Mutating a minibinder against an L,D-transpeptidase

The target is an L,D-transpeptidase from Negativicutes, possibly a single domain of it, from an enzyme family known for cross-linking bacterial cell walls. The binding site is a patch of strands with aliphatic and aromatic side chains, bordered by charged residues, loops and helices.

Target sequence: MHGSIIQKQSTVCEPVYAQTAAVHGHQDWGTTYIEVSLKDQQLWLYKDGQCLLQSYLVSGNPTRKHGTPKGIYGLTYKTRNATLSGQGYDSKVKYWMPFNCNVGLHDAPWRSSFGGQIYKSNGSHGCLNLPPANAAKIYKNVDKNTPVIIY

Starting binder: QTKSFYLEDDEALEILRELAKQMAERHGIRVRMDGRRVTLSGKNAKYINIIYHILYRRFKVKQ

A model of the two together, with the target as the first chain:
């Protein structure tokens, strides 16, 4: 009998926490927080030890002046119907969730696709651009000081 | 609060290295790395648990 094959890390939202919570105890895992992988161009929203959402995104290019900064942040506020001003874009967004000065998460209705290598040639100016439906779901579940961990 | 564990995955170690400065400066979390053995300590149990969970979910973590 062979031992179990170790599974690849999942990027799909699944109830992994039911098993790991029993191992670790889940007290502080009940906190809502956001995990962002710039390498994978993906984000995960966790609440009460469960992954509520996995979303592809487009970030800034880390090799450019306005790359998305890695780090451990908290949302500074959230608001609806914001106009984002910057070089080459004055964009209206429905959901604005900043975490580092004028860098934040928001919907990007002008984009037809997300993830992959898009950030290299058509990256943002630092913000995390999200599909509108996913931005809406995040907005409904987060508040000021929600942790955002970007790596 | 102290959490000590072993990371076999080099990518997980690099992620932790990239975040260690902010963990110390912004969140009062001391990161000690002795080869692949990692110790997170400090009073900010919430962020210690979040970081451990990210590493656990994405990579192999041994006690």
């Amino acid at each position: 009998m062979h031992g179990s094959i170790i599974q690849k890390q999942s990027t799909v939202c699944e109830p992994v926490y039911a098993q790991t919570a029993a191992v670790h105890g889940h007290q502080d895992w009940g906190t809502t927080y956001i995990e962002v992988s710039l390498k994978d161009q993906q984000l995960w929203l966790y609440k009460d030890g469960q992954c509520l959402l996995q979303s592809y995104l487009v970030s800034g290019n880390p090799t450019r002046k306005h790359g998305t900064p890695k780090g451990i942040y908290g949302l500074t506020y959230k608001t609806r119907n914001a106009t984002l001003s910057g070089q080459g874009y004055d964009s209206k967004v429905k959901y604005w969730m900043p975490f580092n000065c004028n860098v934040g998460l928001h919907d990007a209705p002008w984009r037809s696709s997300f993830g992959g290598q898009i950030y290299k040639s058509n990256g943002s100016h630092g913000c995390l651009n999200l599909p509108p439906a996913n931005a809406a779901k995040i907005y409904k579940n987060v508040d000021k000081n929600t942790p955002v961990i970007i790596y | 609060q102290t959490k000590s564990f072993y990371l076999e995955d080099d990518e997980a170690l690099e992620i932790l290295r990239e975040l260690a400065k902010q963990m110390a400066e912004r969140h009062g979390i001391r990161v000690r790395m002795d080869g692949r053995r990692v110790t997170l300590s400090g009073k900010n149990a919430k962020y210690i648990n979040i970081i451990y969970h990210i590493l656990y979910r994405r990579f192999k973590v041994k006690q």

The 63-residue binder meets the site with two helices. The first lies along target Lys70, Gly71 and Ile72, and the second crosses target Tyr33, Glu35, Pro147, Ile149 and Tyr151. Each round mutates the best design so far, called the reference, and is compared with it. All structures and binding changes here are computed predictions, unconfirmed by measurement.

What happens with p.Glu18Val and p.Ile54Val? The design ranks about the same, and the reference stays. In the first helix, binder position 18 trades its salt bridge with target Lys70 for simple packing. In the second, Val54 still meets target Glu35 and Tyr151 but is too short for Tyr33 and Ile149. Together, these losses appear tolerable.

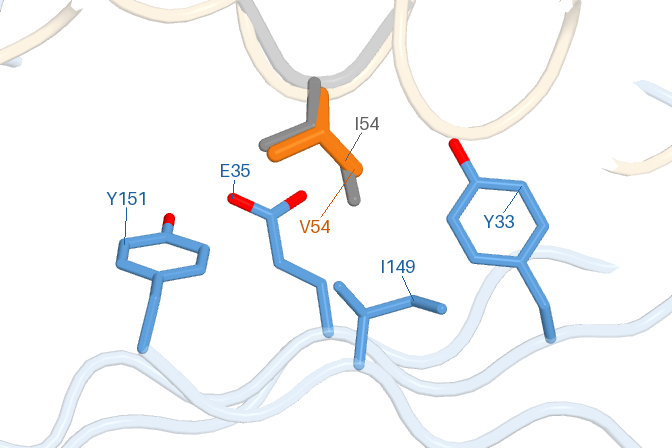
The p.Ile54Val mutation, with the old side chain in gray, the new one in orange and target Tyr33, Glu35, Ile149 and Tyr151 in blue. Dashes in these pictures mark polar contacts in a single prediction; only those that persist from model to model count as bonds in the text.

How do p.Met23Trp and p.Ala45Met fare? Predicted affinity is much lower. Binder Trp23 rests against target Ile72 as methionine did, while position 45 has no lasting contact either way. Binder Leu19 loses target Ile72 and binder Ile51 loses target Ile149, so the bulky ring may disturb the packing around it.

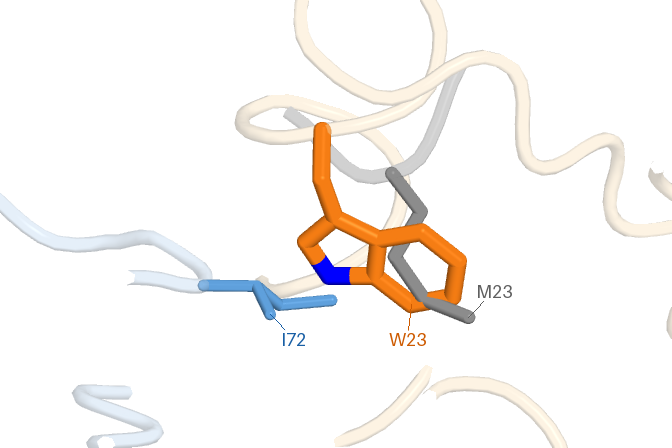
The p.Met23Trp mutation beside target Ile72, with the old binder laid onto the new pose.

What about p.Ile15Val with p.Tyr47Trp? This is expected to be a far weaker binder. Val15, in the binder's first helix, keeps target Tyr151. Trp47, in the second, keeps target Ile72 and Pro147 and adds Ile149. The contacts do not explain the drop.

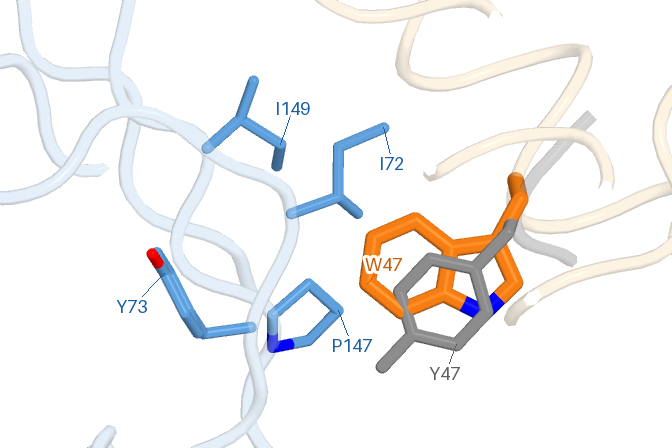
The p.Tyr47Trp mutation among target Ile72, Tyr73, Pro147 and Ile149.

Where do p.Tyr56Asn and p.Arg58Ile lead? The pair is predicted to be severely damaging. Both sit in the second helix, where the smaller Asn56 lets go of target Thr20. Binder Arg58 formed salt bridges with target Glu35 and Asp40 and a hydrogen bond with Tyr151, whereas isoleucine only leans on Tyr151. Leaving those acids without a positive partner is probably costly.

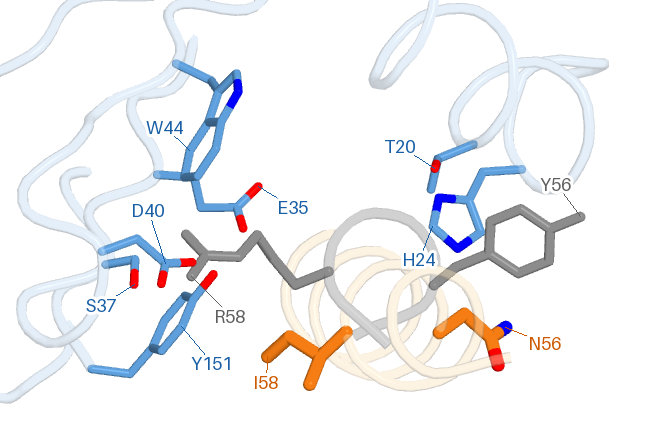
The p.Arg58Ile and p.Tyr56Asn mutations with target Thr20, Glu35, Asp40 and Tyr151.

What comes of p.Met23Phe and p.Arg58Leu? The design ranks far worse. Binder Phe23 still touches target Ile72, but Leu58 replaces arginine's salt bridges and hydrogen bond with mere packing on target Tyr151. The binder shifts, and its His53 leaves target Trp29 and Tyr33. Either the new ring or the missing charge could be responsible.

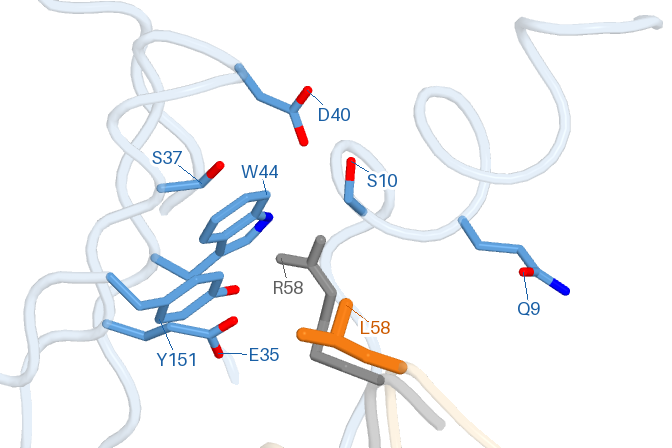
The p.Arg58Leu mutation near target Glu35, Asp40, Trp44 and Tyr151.

How does the binder respond to p.Leu19Arg and p.Lys60His? Predicted affinity is lower. Binder Leu19 lay against target Gly71 and Ile72. Arginine keeps Gly71 but leaves Ile72 and hydrogen-bonds to the backbone of target Lys70. The pose moves and binder Glu18 loses its salt bridge to that lysine, perhaps because a positive charge now crowds it. Binder loop position 60 gives up only a glancing contact with target Ile6.

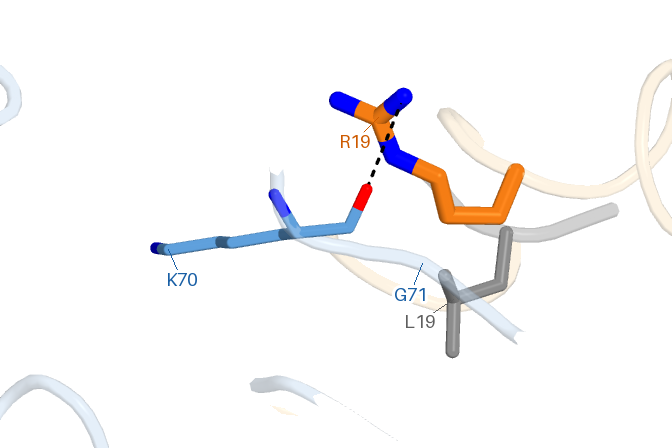
The p.Leu19Arg mutation by target Lys70 and Gly71, with the old binder laid onto the new pose.

What do p.Lys46Glu and p.Ile54Val do together? They are predicted to be damaging. Glu46, in the binder's second helix, gains a hydrogen bond to target Thr31 but drops lysine's contact with Pro147. Val54 again loses target Tyr33 and Ile149. Since that valine was tolerated earlier, suspicion falls on the glutamate, or on thinning the hydrophobic contact in both places at once.

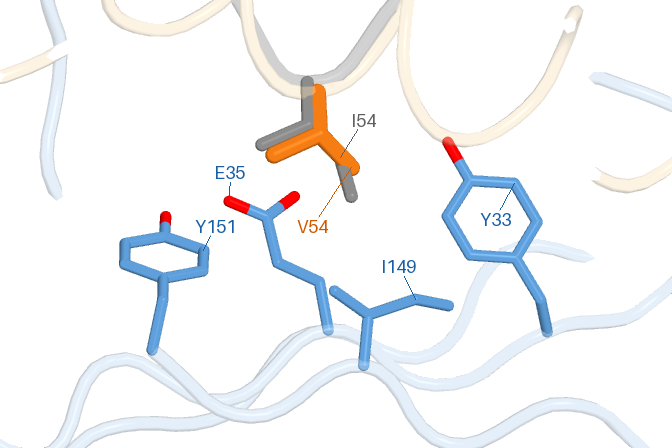
The p.Ile54Val mutation facing target Tyr33, Glu35, Ile149 and Tyr151.

And p.Gln22Leu with p.Ala45Lys? A much weaker binder is expected. Leu22 stays against target Gly71, but its side chain cannot make glutamine's hydrogen bond to the backbone of target Ile72. Binder Leu19 and Ile51 also lose hydrophobic contacts. Binder Lys45 forms a new salt bridge with target Asp28, which apparently does not compensate.

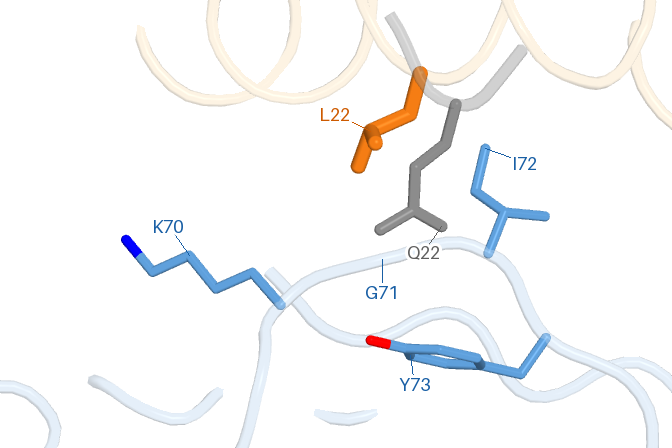
The p.Gln22Leu mutation along target Lys70, Gly71, Ile72 and Tyr73.

What is the effect of p.Met23Tyr and p.Lys60His? The design ranks far worse. Neither new residue holds a target contact, so methionine's packing on target Ile72 is gone. The binder moves, breaking its Glu18 salt bridge and Gln22 hydrogen bond. Each aromatic tried at position 23 has accompanied a large drop, suggesting that a slim, flexible chain fits better, though none was tried alone.

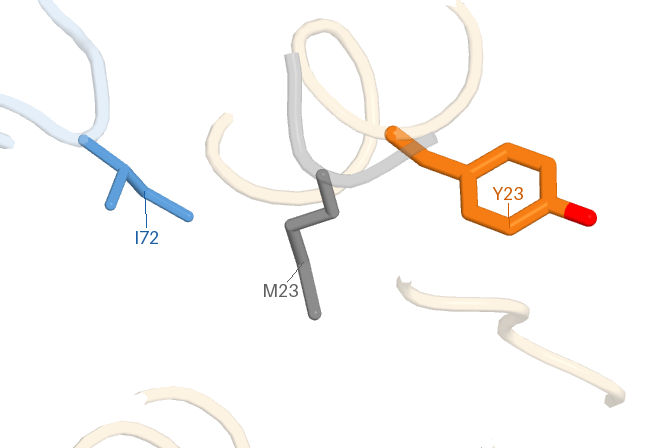
The p.Met23Tyr mutation and target Ile72.

How do p.Asn49Glu and p.Arg57Met compare with the reference? They are predicted to be tolerated, with no clear gain. Binder position 49 moves from target Asp28 to Trp29. Met57 touches target Val16, giving up arginine's salt bridge with Glu35 and its contacts with Trp44 and Tyr46. Binder Arg58 now hydrogen-bonds to target Tyr46, which may cushion the loss.

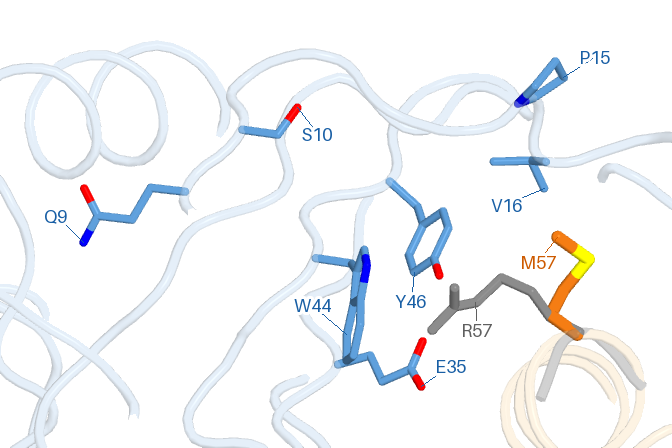
The p.Arg57Met mutation with target Val16, Glu35, Trp44 and Tyr46.

What follows from p.Leu19Lys and p.Arg58Lys? Predicted affinity is far lower. Like arginine before it, binder Lys19 bonds to the backbone of target Lys70 and leaves Ile72. Binder Lys58 keeps target Glu35 and Tyr151 but misses Asp40. The pose shifts, and binder Glu11 and Glu18 lose their salt bridges to target Lys39 and Lys70. Charge alone may not replace arginine's broad, forked tip, although Lys19 could also account for the result.

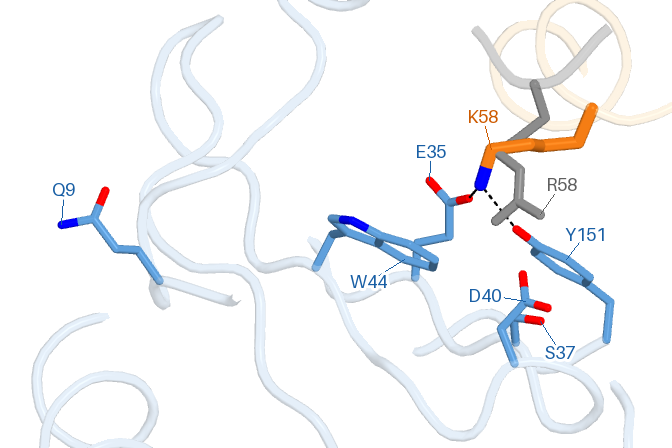
The p.Arg58Lys mutation near target Glu35, Asp40 and Tyr151.

What do p.Ile15Val and p.Arg26Lys bring? Predicted affinity is essentially unchanged, so the starting design remains the reference. Binder Val15 keeps target Tyr151, and Lys26 only grazes target Ile72 and Tyr73, as arginine did. A few contacts elsewhere lapse without evident cost. This makes Trp47 the likelier cause of the earlier drop involving Val15.

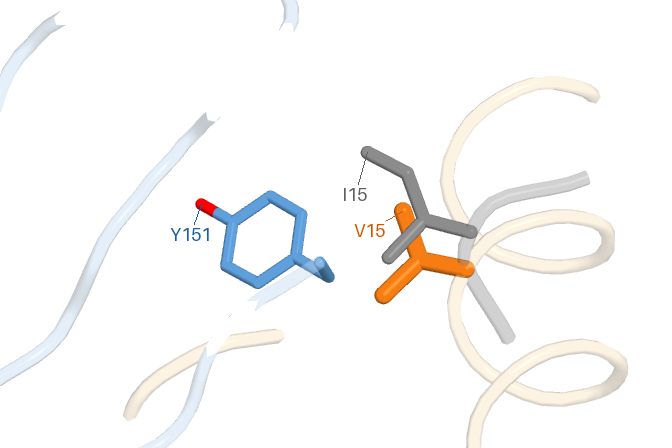
The p.Ile15Val mutation beside target Tyr151.

How about p.Arg26Lys with p.Phe59Trp? The design ranks better and becomes the reference, carrying both mutations forward. Binder Lys26 makes no lasting contact. In the second helix, Phe59 had none either, but the larger tryptophan reaches target Tyr151. Because Lys26 also appeared in a neutral round, this added aromatic packing is the likelier source of the gain.

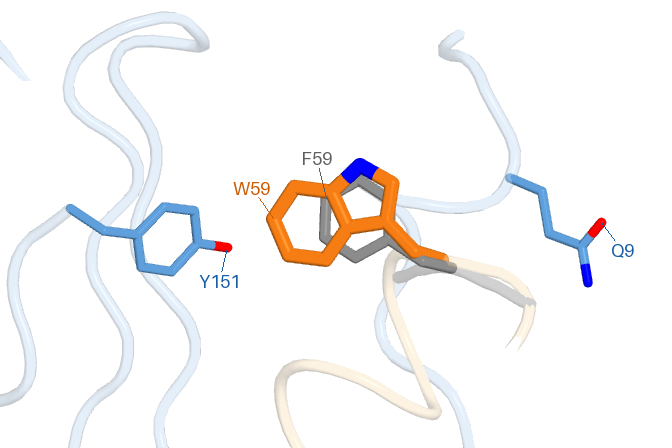
The p.Phe59Trp mutation with target Gln9 and Tyr151.

What happens when p.Asp9Glu and p.His53Glu are added? The pair is predicted to be advantageous, and both join the reference. Binder loop position 9 remains off the interface. Glu53 keeps histidine's hydrogen bond to target Tyr33 and exchanges Trp29 and Tyr46 for target His26, a plausible partner for a carboxylate. Binder Arg57 gains a hydrogen bond to target Tyr33, while binder Arg58 swaps target Asp40 for Glu14 and loses its bond to Tyr151. The reorganized polar network may explain the gain, though neither mutation is isolated.

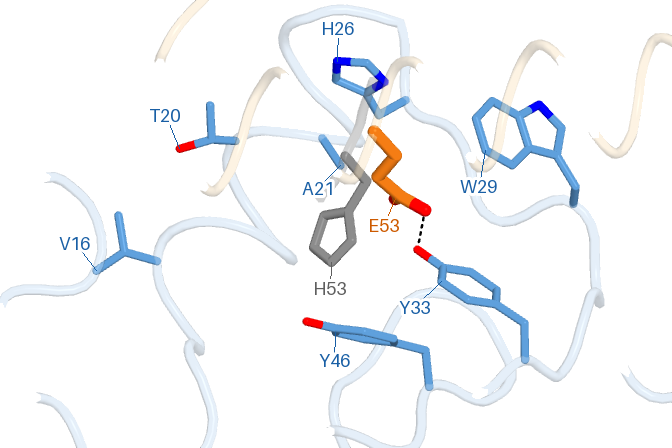
The p.His53Glu mutation among target His26, Trp29, Tyr33 and Tyr46.

How does this reference take p.Tyr47Trp and p.Tyr56Leu? The result is expected to be a weaker binder, and neither is kept. Binder Trp47 touches the same target residues as tyrosine: Ile72, Pro147 and Ile149. Leu56 only brushes target Thr20, where tyrosine lay against both Thr20 and His24, and binder Arg58 loses target Glu14. Reduced coverage of the target helix may contribute, but Trp47 has also accompanied a drop before.

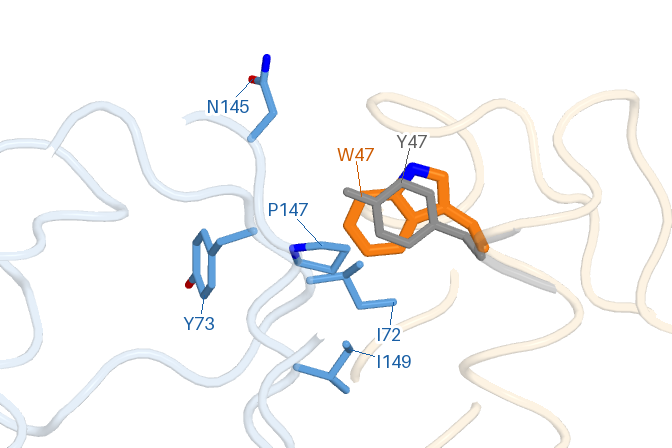
The p.Tyr47Trp mutation with target Ile72, Tyr73, Pro147 and Ile149.

What results from p.Tyr56Phe and p.Arg57Gln? The design ranks far worse. Binder Phe56 keeps target His24 but loses Thr20. Gln57 gives up arginine's hydrogen bond to target Tyr33 and its packing on Tyr46, and binder Glu53 loses its own bond to Tyr33. Since methionine at 57 was tolerated earlier, arginine may matter more once Glu53 is nearby, or the missing hydroxyl at 56 may share the cost.

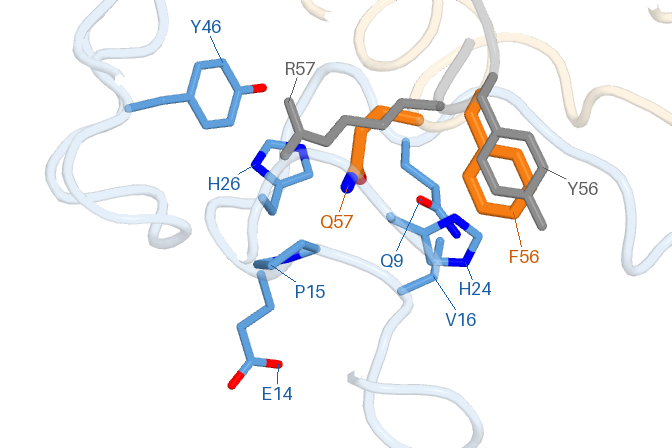
The p.Arg57Gln and p.Tyr56Phe mutations near target Glu14, Val16, His24 and Tyr46.

The best design overall carries p.Asp9Glu, p.Arg26Lys, p.His53Glu and p.Phe59Trp. It ranks better than the start, and its interface is predicted with confidence.

Final binder: QTKSFYLEEDEALEILRELAKQMAEKHGIRVRMDGRRVTLSGKNAKYINIIYEILYRRWKVKQ

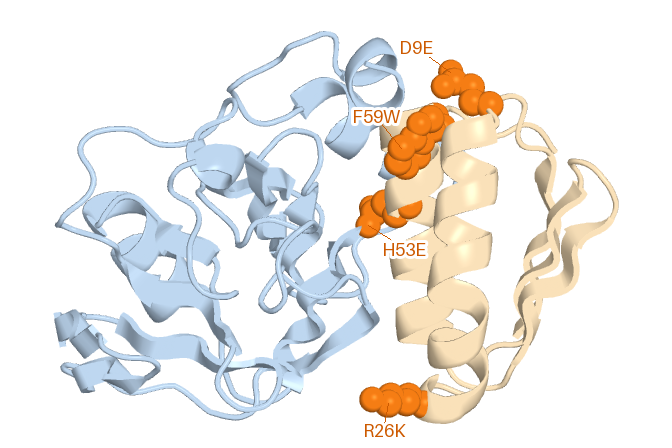
The final complex, with the target in pale blue, the binder in pale orange and side chains that differ from the start as orange spheres.

Because mutations came in pairs, preferences at single positions remain inferences. Along target Lys70 to Ile72, the predictions favor binder Leu19 and Met23 as aliphatic packers and Gln22 as a backbone hydrogen-bond partner. Binder Tyr47, Ile50, Ile51 and Ile54 cover the hydrophobic strand surface, and the large ring of Trp59 extends that cover at target Tyr151. On the polar side, they favor binder Arg58 facing target Glu14 and Glu35, Glu53 and Arg57 bonding to target Tyr33, and Tyr56 against target Thr20 and His24.

Binder positions 15, 18, 26 and 49 look more forgiving. The predictions argue against aromatics at binder position 23, positive charge at 19, leucine at 22, glutamate at 46 and tryptophan at 47, and against replacing Tyr56 or Arg58.